The target is a helix-turn-helix transcriptional regulator from an unclassified Paenibacillus.

Target sequence: MTNQLTTREQYIQENTNAWSKRGAAFKERRTRMGLSRSRVAESIGTSESTLRRFELGYPVTRSELVARAYEIYLELWLQVVKDIELERGRFLIDQDADEAGKVTVTMREYKKVAEFDTGDAELNGKLAVAFCEGNGGGYGYAI

Starting binder sequence: DDDELLDIMIRIAENLLKPAEKIAGKNSRRIRARRRRVKRFIKAARRGRAVFSPELYERFKRAVR

Computed backbone of the complex, before any changes:
């Protein structure tokens, strides 16, 4: 059996590869910034499911408008983050909601610098604060 | 398309600056000055019926800075 595609199937195949690379790059950028898909989608005026499809390289309505809006969002967010770093300190403490309460400490550039997972959520939190203070930095909590 | 993108840019700014002010403290002199610059920019762009362009965007980024 020949593996020939119709014109529509060829278009989708060729564009899926390009869309996937672009969408993955945007997803990687927002993830490094600590930004959820839902926060980006809400801000640029689209649904989370549409943005998920865009990030995975599936066809989406008006994909170029989504791409341009996404780029604007990430650029403006970066400027906002600098103010947060100046006012709140350079560390971000993020604690899982479960009973174990694993805590991850990142620098505001989304670089993980420590992790505390003792099985005791309160102890994990105390260790994270001590780490930040012992390394000369202020901190804020992920929300 | 460029008309819609200007509105999207403004929506983005509104969605970013309010939560950032809560986190950073809205009494910060720098944060208040930025809010005033952005509000003035948005008001002028609306009054002038501006559309999105690379030049407008660069000016807006300076206001957000």
């Amino acid at each position: 059996m020949t593996n020939q595609l119709t014109t529509r199937e060829q278009y989708i195949q060729e564009n899926t590869n390009a869309w996937s690379k672009r969408g993955a790059a945007f997803k990687e950028r927002r993830t490094r910034m600590g930004l959820s898909r839902s926060r980006v989608a809400e801000s640029i005026g689209t649904s989370e499911s549409t943005l998920r499809r865009f990030e995975l390289g599936y066809p989406v309505t008006r994909s170029e408008l989504v791409a341009r809006a996404y780029e604007i969002y990430l650029e403006l967010w970066l400027q906002v983050v600098k103010d947060i770093e100046l006012e709140r300190g350079r560390f971000l403490i993020d604690q899982d909601a479960d009973e174990a309460g694993k805590v991850t400490v990142t620098m505001r550039e989304y670089k993980k610098v420590a992790e505390f997972d003792t099985g005791d959520a309160e102890l994990n939190g105390k260790l994270a604060v001590a780490f930040c203070e012992g390394n000369g930095g202020g901190y804020g909590y992920a929300i | 398309d460029d008309d819609e993108l200007l509105d999207i840019m403004i929506r983005i700014a509104e969605n970013l600056l309010k939560p950032a002010e809560k986190i950073a403290g809205k009494n910060s002199r720098r944060i208040r000055a930025r809010r005033r610059r952005v509000k003035r920019f948005i008001k002028a762009a609306r009054r002038g019926r501006a559309v999105f362009s690379p030049e407008l965007y660069e000016r807006f980024k300076r206001a957000v800075r």

Nothing here is measured: every structure and every effect on binding is a computed prediction.

## Mutant 1: L5->M, Y57->F

Swapping the binder's L5->M and Y57->F weakens predicted affinity, and the starting design remains the parent sequence. In helix 1, M5 meets the same target residues as leucine: L65, R68 and I72. In helix 3, F57 reaches target L76 but lacks the hydroxyl that hydrogen-bonds to target E75, while binder E58 comes close to that same acid. The lost bond and the like charges may both contribute.

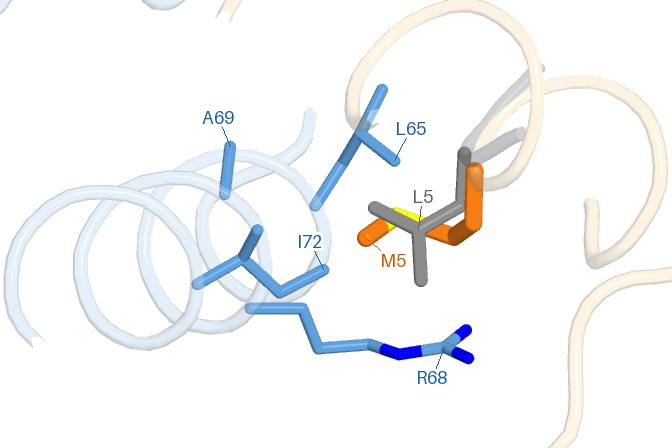
L5->M beside target L65, R68, A69 and I72, with the old side chain gray, the new one orange and target residues blue. The close-ups each come from a single predicted structure, whose polar contacts are dashed; some don't hold up in repeat predictions, and the text doesn't count them.

## Mutant 2: L16->I, R34->K

With L16->I and R34->K, the binder is predicted to be about on par with the parent sequence, which is retained. I16, in helix 1, keeps leucine's contacts with target Y73, L76 and W77 and adds V80. K34, in helix 2, preserves the salt bridge to target D83, although binder R30 loses its own. Both swaps conserve side-chain character, which plausibly explains the unchanged outcome.

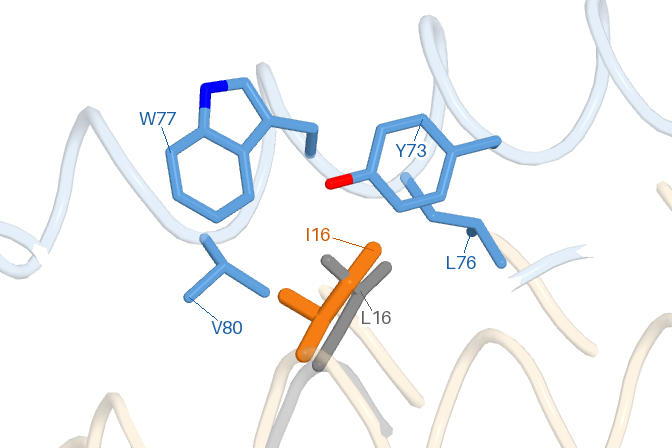
L16->I with target Y73, L76, W77 and V80.

## Mutant 3: I8->T, V64->H

Predicted affinity for the I8->T, V64->H mutant falls sharply, and both swaps are discarded. No reliable complex emerges, so only the old contacts can be read. Binder I8 rests against target I44, L65 and A69, a nonpolar patch that probably suits the smaller, polar threonine poorly. V64 only grazes target L76 and Q79, but histidine's share of the loss is unknown.

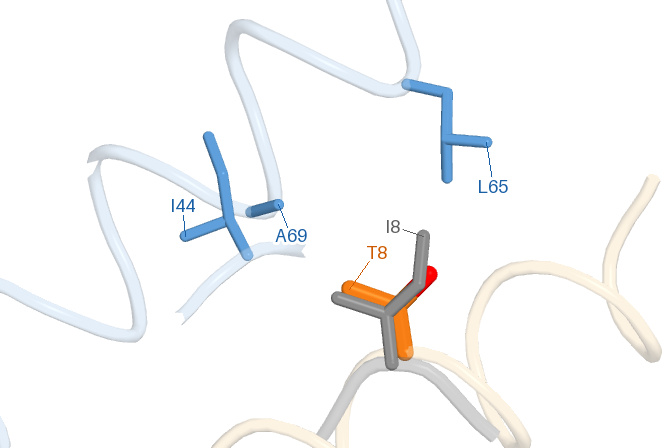
I8->T with target I44, L65 and A69.

## Mutant 4: N15->Q, I31->V

When N15->Q and I31->V are introduced, the modelled complex is weaker, and the parent sequence stands. The longer Q15 keeps asparagine's contact with target S43 and extends to E42, while binder P19 picks up target W77. Position 31, in helix 2, has no consistent target contact with either side chain. These contacts do not explain the decline.

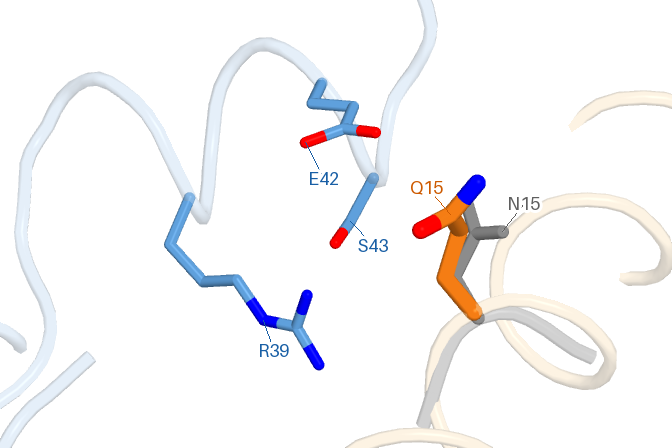
N15->Q with target R39, E42 and S43.

## Mutant 5: R11->D, L16->A

The pair R11->D and L16->A greatly weakens predicted affinity and is dropped. The mutant's placement is uncertain. In the parent sequence, R11 donates hydrogen bonds to the backbone of target E42 and S43, which the short, acidic aspartate cannot do. Alanine also removes most of the side chain that covers target Y73, L76 and W77. Either loss could be decisive.

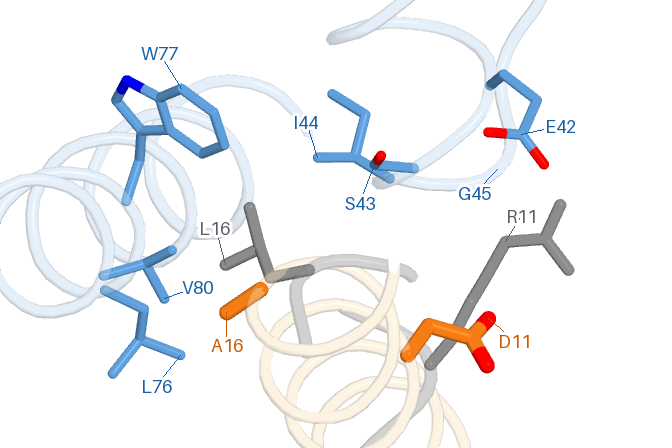
R11->D and L16->A overlaid on the parent's pose, with target E42, S43, I44, G45, L76, W77 and V80.

## Mutant 6: L5->V, R30->E

L5->V with R30->E makes the binder far inferior to the parent sequence in predicted binding, so neither is kept. There is no dependable model of this complex. Valine may be too short to span target L65, R68 and I72 as leucine does. Glutamate at position 30 replaces a salt bridge to target D83 with a likely repulsion.

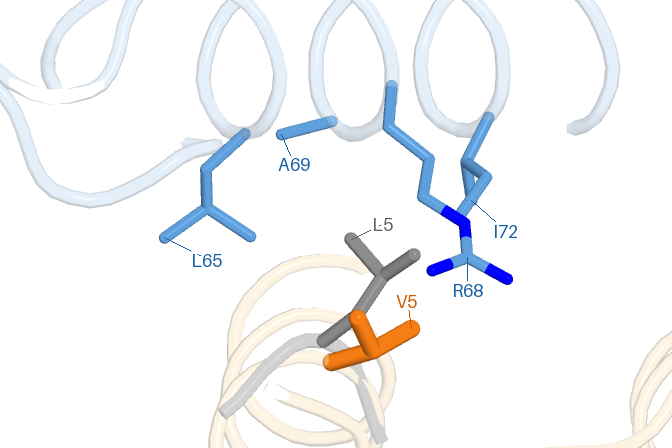
L5->V with target L65, R68, A69 and I72.

## Mutant 7: N15->T, P19->Q

Predicted affinity for the N15->T, P19->Q mutant goes up, and it becomes the parent sequence. T15 stays against target S43, and Q19 reaches target R39, where proline had no stable contact. Nearby, binder L16 gains target V81, L17 gains V80 and I23 gains E85. Removing a proline from helix 1 may let this stretch settle along the target, although the two swaps are not tested separately.

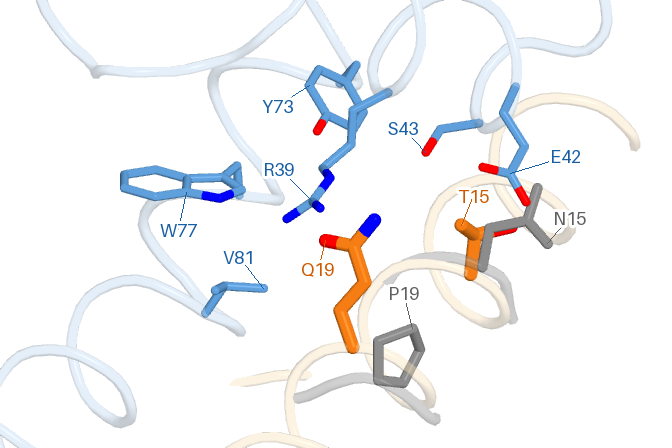
N15->T and P19->Q with target R39, E42, S43, Y73, W77 and V81.

## Mutant 8: L16->V, A24->V

With L16->V and A24->V, the computed complex is weaker, and both are set aside. V16 keeps target Y73, L76, W77 and V80 but not V81, and binder I12 loses target L76. V24 adds target E87 and R88 to alanine's contact with I84, and binder Q19 forms hydrogen bonds to target S43 and Y73. These gains may not compensate for a less completely filled hydrophobic patch around position 16.

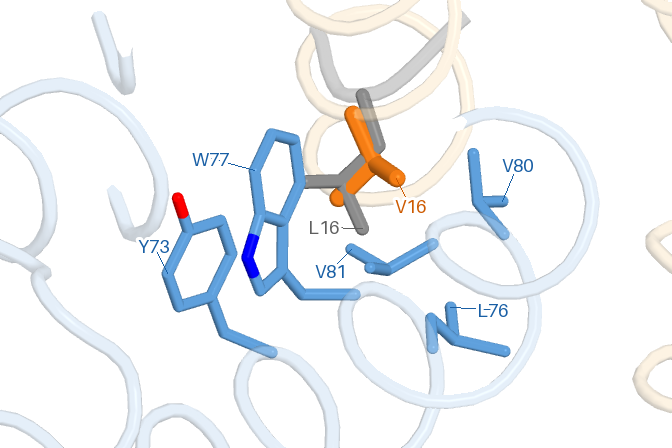
L16->V with target Y73, L76, W77, V80 and V81.

## Mutant 9: L16->P, Y57->R

Combining L16->P and Y57->R severely lowers predicted affinity, leaving the parent sequence unchanged. The binder cannot be placed with confidence. Proline probably distorts helix 1 where leucine fills the target's hydrophobic patch. Arginine could in principle pair with target E75, but it gives up the ring that lies against I72 and L76.

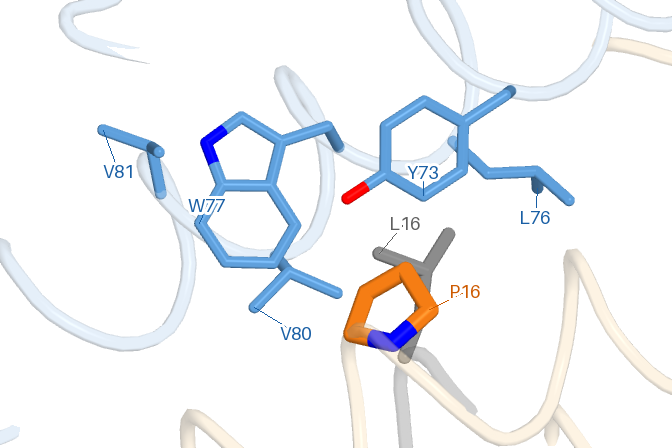
L16->P with target Y73, L76, W77, V80 and V81.

## Mutant 10: I12->N, Q19->W

I12->N and Q19->W leave the binder far below the parent sequence in predicted binding and are rejected. No trustworthy arrangement of the chains is found. Binder I12 sits among target I44, I72, Y73 and L76, where burying a polar amide is likely to be costly. Tryptophan may also be too bulky beside target R39.

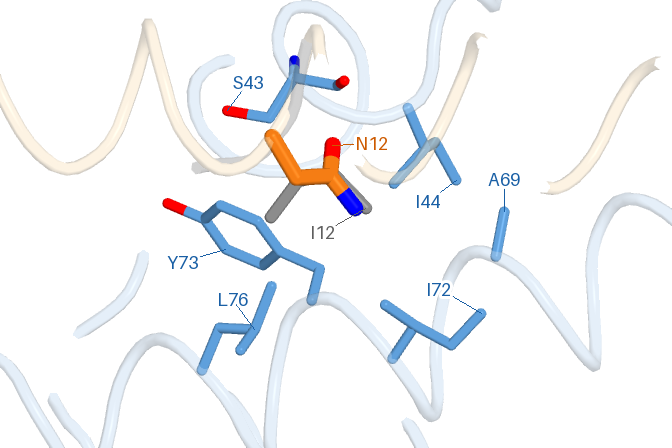
I12->N with target S43, I44, A69, I72, Y73 and L76.

## Mutant 11: A13->E, I23->L

Predicted affinity for the A13->E, I23->L mutant drops steeply, and the parent sequence is kept. L23 retains target I84 and the backbone hydrogen bond to R88, but no longer nestles against E85 and R88. Binder I8, I12 and L16 lose target A69, L76 and V81, respectively, despite new contacts from helix 2. E13, like alanine, only brushes target L76, but a charge beside this nonpolar surface may unsettle helix 1.

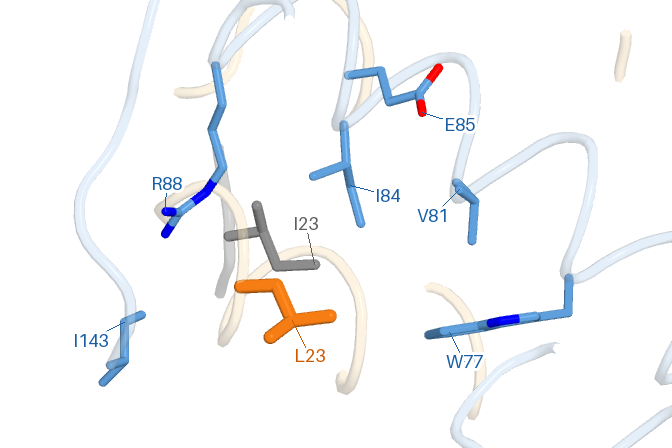
I23->L with target W77, V81, I84, E85, R88 and I143.

## Mutant 12: L16->I, V64->F

When L16->I and V64->F are introduced, the predicted complex is essentially no different in strength, and neither is adopted. F64 trades valine's contact with target V80 for L76 and Q79. I16 holds target Y73, L76, W77 and V80 but misses V81. Valine misses V81 too, so that contact alone probably does not explain the decline in mutant 8. Overall side-chain volume may matter more.

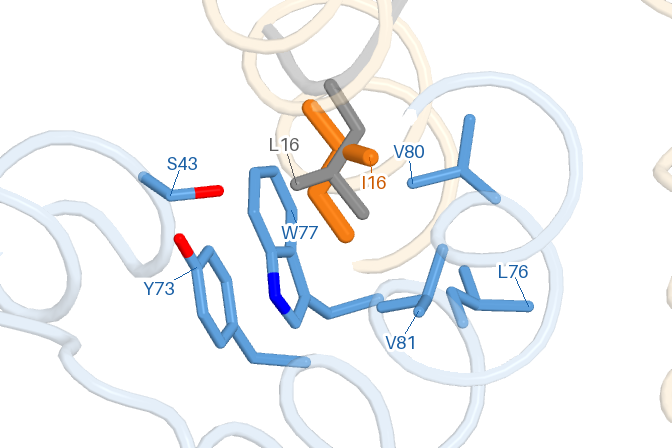
L16->I with target S43, Y73, L76, W77, V80 and V81.

## Mutant 13: A24->G, R34->K

The swaps A24->G and R34->K improve predicted affinity, and both enter the parent sequence. K34 keeps the salt bridge to target D83, lies against V80 and shifts its hydrogen bond from the backbone of V80 to that of Q79. G24 only skims target I84, which alanine contacted, and binder T15 gains a hydrogen bond to target S43. R34->K brought no gain in mutant 2, hinting at a role for glycine at the end of helix 1, but the differing backgrounds leave the credit unresolved.

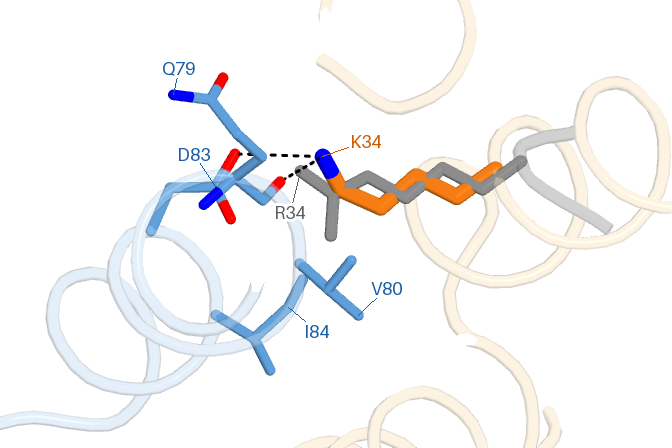
R34->K with target Q79, V80, D83 and I84.

## Mutant 14: Y57->F, V64->F

With Y57->F and V64->F, the binder is predicted to be inferior to the parent sequence, which stays in place. F64 adds target L76 to valine's contacts with Q79 and V80. F57 keeps the ring contacts but loses the hydrogen bond to target E75, and binder E58 again approaches that acid. Since mutant 1 shows the same pattern and mutant 12 tolerates F64, the missing hydroxyl is the likelier cause.

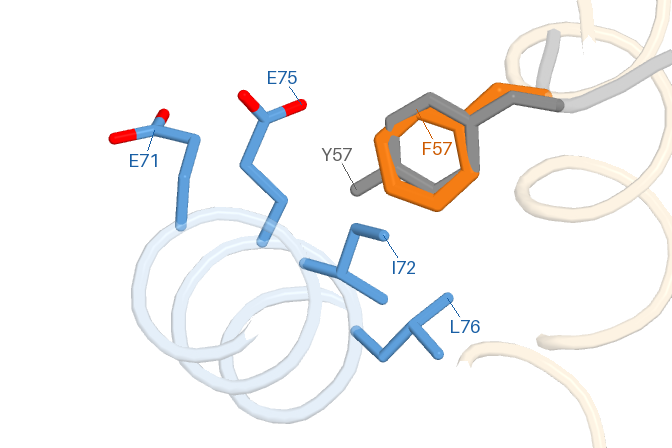
Y57->F with target E71, I72, E75 and L76.

## Mutant 15: D2->Y, L17->H

Predicted affinity for the D2->Y, L17->H mutant is much lower, and neither swap is carried forward. Y2 gives up aspartate's salt bridge to target R68 and finds no lasting partner. H17 still meets target V80, but presents a polar ring to a nonpolar side chain. Binder I12 and L16 also lose target L76 and V81. Both charge pairing and hydrophobic fit appear to suffer.

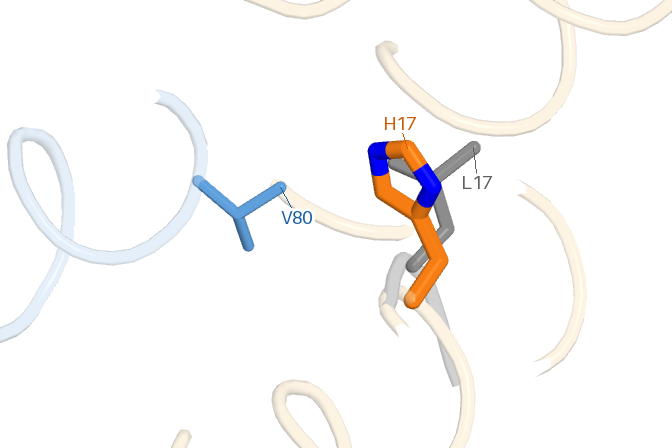
L17->H with target V80.

## Mutant 16: K22->E, R65->Q

With K22->E and R65->Q, the modelled complex is about as tight as before, and the parent sequence is retained. E22, in helix 1, forms a salt bridge to target R39, where lysine had no regular contact. The binder's terminal residue 65 only brushes target Q79 in either form. The new charge pair may add little because water competes for it.

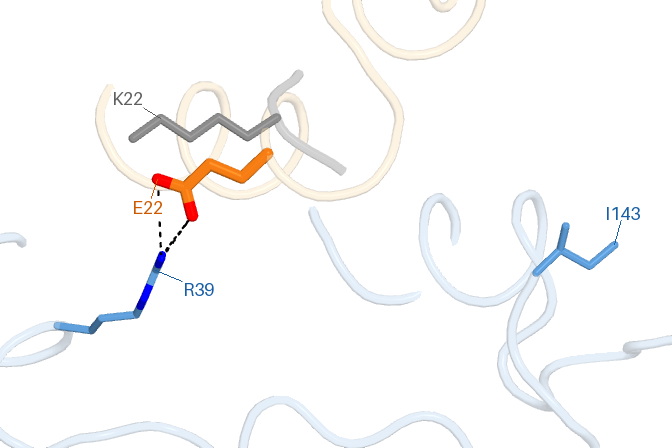
K22->E with target R39 and I143.

## Mutant 17: R11->L, K22->I

Swapping R11->L and K22->I reduces predicted affinity, so both are dropped. L11 touches target S43 and I44 but cannot reproduce arginine's hydrogen bonds to the backbone of E42 and S43. Binder T15 also loses its bond to S43. I22 gains contact with target I143 and a backbone hydrogen bond to R88, which apparently do not offset these polar losses.

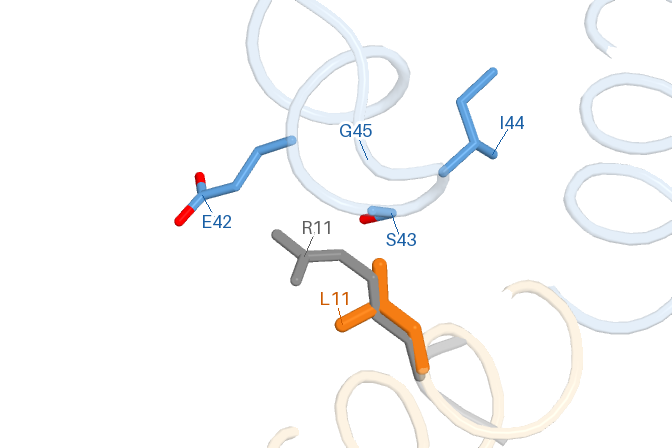
R11->L with target E42, S43, I44 and G45.

## Mutant 18: E4->F, L16->V

E4->F with L16->V places the binder below the parent sequence in predicted binding, and neither is kept. F4 exchanges a salt bridge to target R62 for nonpolar contact with L65. As in mutant 8, V16 falls short of target V81 and binder I12 loses target L76. The repeat suggests that valine is too small here, though the lost salt bridge may contribute.

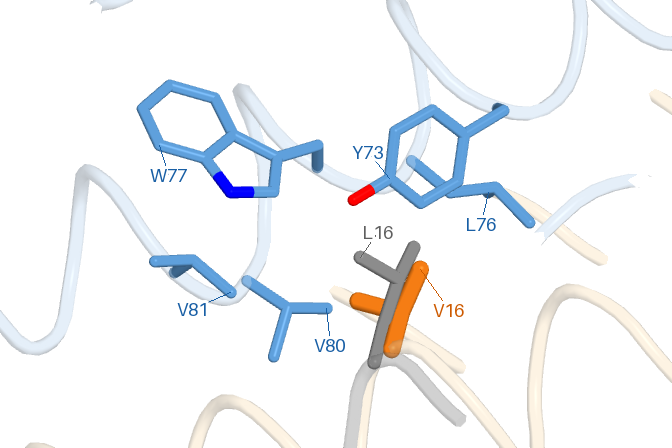
L16->V with target Y73, L76, W77, V80 and V81.

## Mutant 19: Y57->N, K61->H

Predicted affinity for the Y57->N, K61->H mutant goes down substantially, and the parent sequence stands. Its position on the target is unresolved. Both original residues engage target E75, Y57 through a hydrogen bond and K61 through a salt bridge. The shorter asparagine and mostly neutral histidine probably sustain neither, and the ring covering target I72 and L76 is also gone.

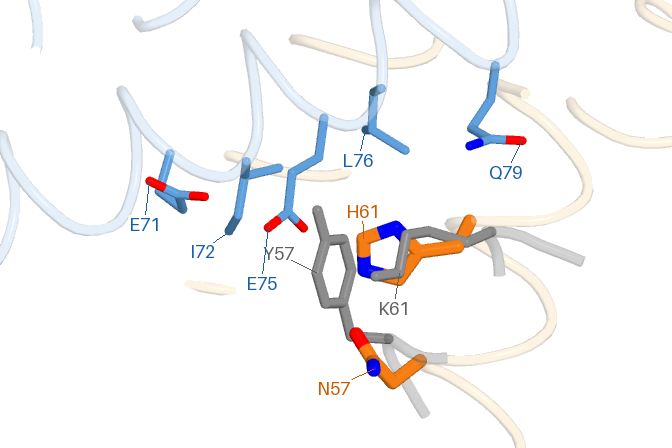
Y57->N and K61->H overlaid on the parent's pose, with target E71, I72, E75, L76 and Q79.

## Resulting design and target preferences

The best design is mutant 13, which carries N15->T, P19->Q, A24->G and R34->K. It is predicted to bind far better than the starting design, with a confidently modelled interface.

Final binder sequence: DDDELLDIMIRIAETLLKQAEKIGGKNSRRIRAKRRRVKRFIKAARRGRAVFSPELYERFKRAVR

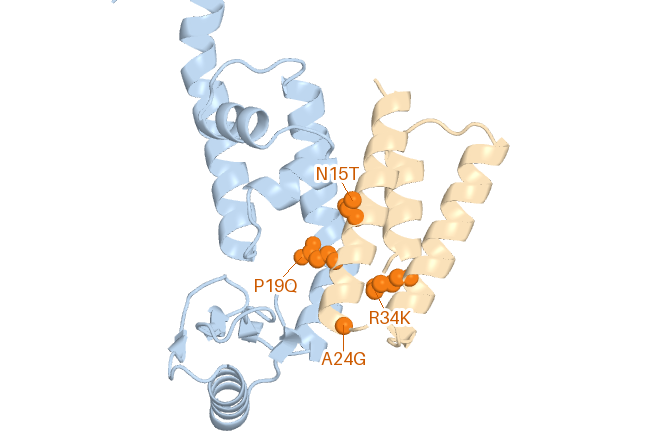
The final complex, with the target pale blue, the binder pale orange and side chains that differ from the start as orange spheres.

Because every mutant pairs two swaps, preferences at single positions are inferences. The predictions favor a nonpolar face on binder helix 1, formed by L5, I8, M9, I12, L16 and L17, laid along the target helix from L65 to V81. Position 16 appears to need the volume of leucine or isoleucine. Further along, the favored combination is T15 against target S43, Q19 rather than proline beside R39, I23 against E85 and R88, and glycine at 24.

Around this core, the predictions favor complementary polar groups. Binder D2 and E4 pair with target R68 and R62, R11 bonds to the backbone of E42 and S43, and R30 and K34 pair with D83. On helix 3, Y57 supplies both a ring for target I72 and L76 and a hydroxyl for E75, which K61 also engages. Binder positions 22 and 65 appear more permissive, and 64 can accommodate phenylalanine.

The changes to avoid, by these predictions, are smaller or polar residues on the nonpolar face, proline within helix 1, an acid facing target D83, and loss of the Y57 hydroxyl or the R11 hydrogen bonds.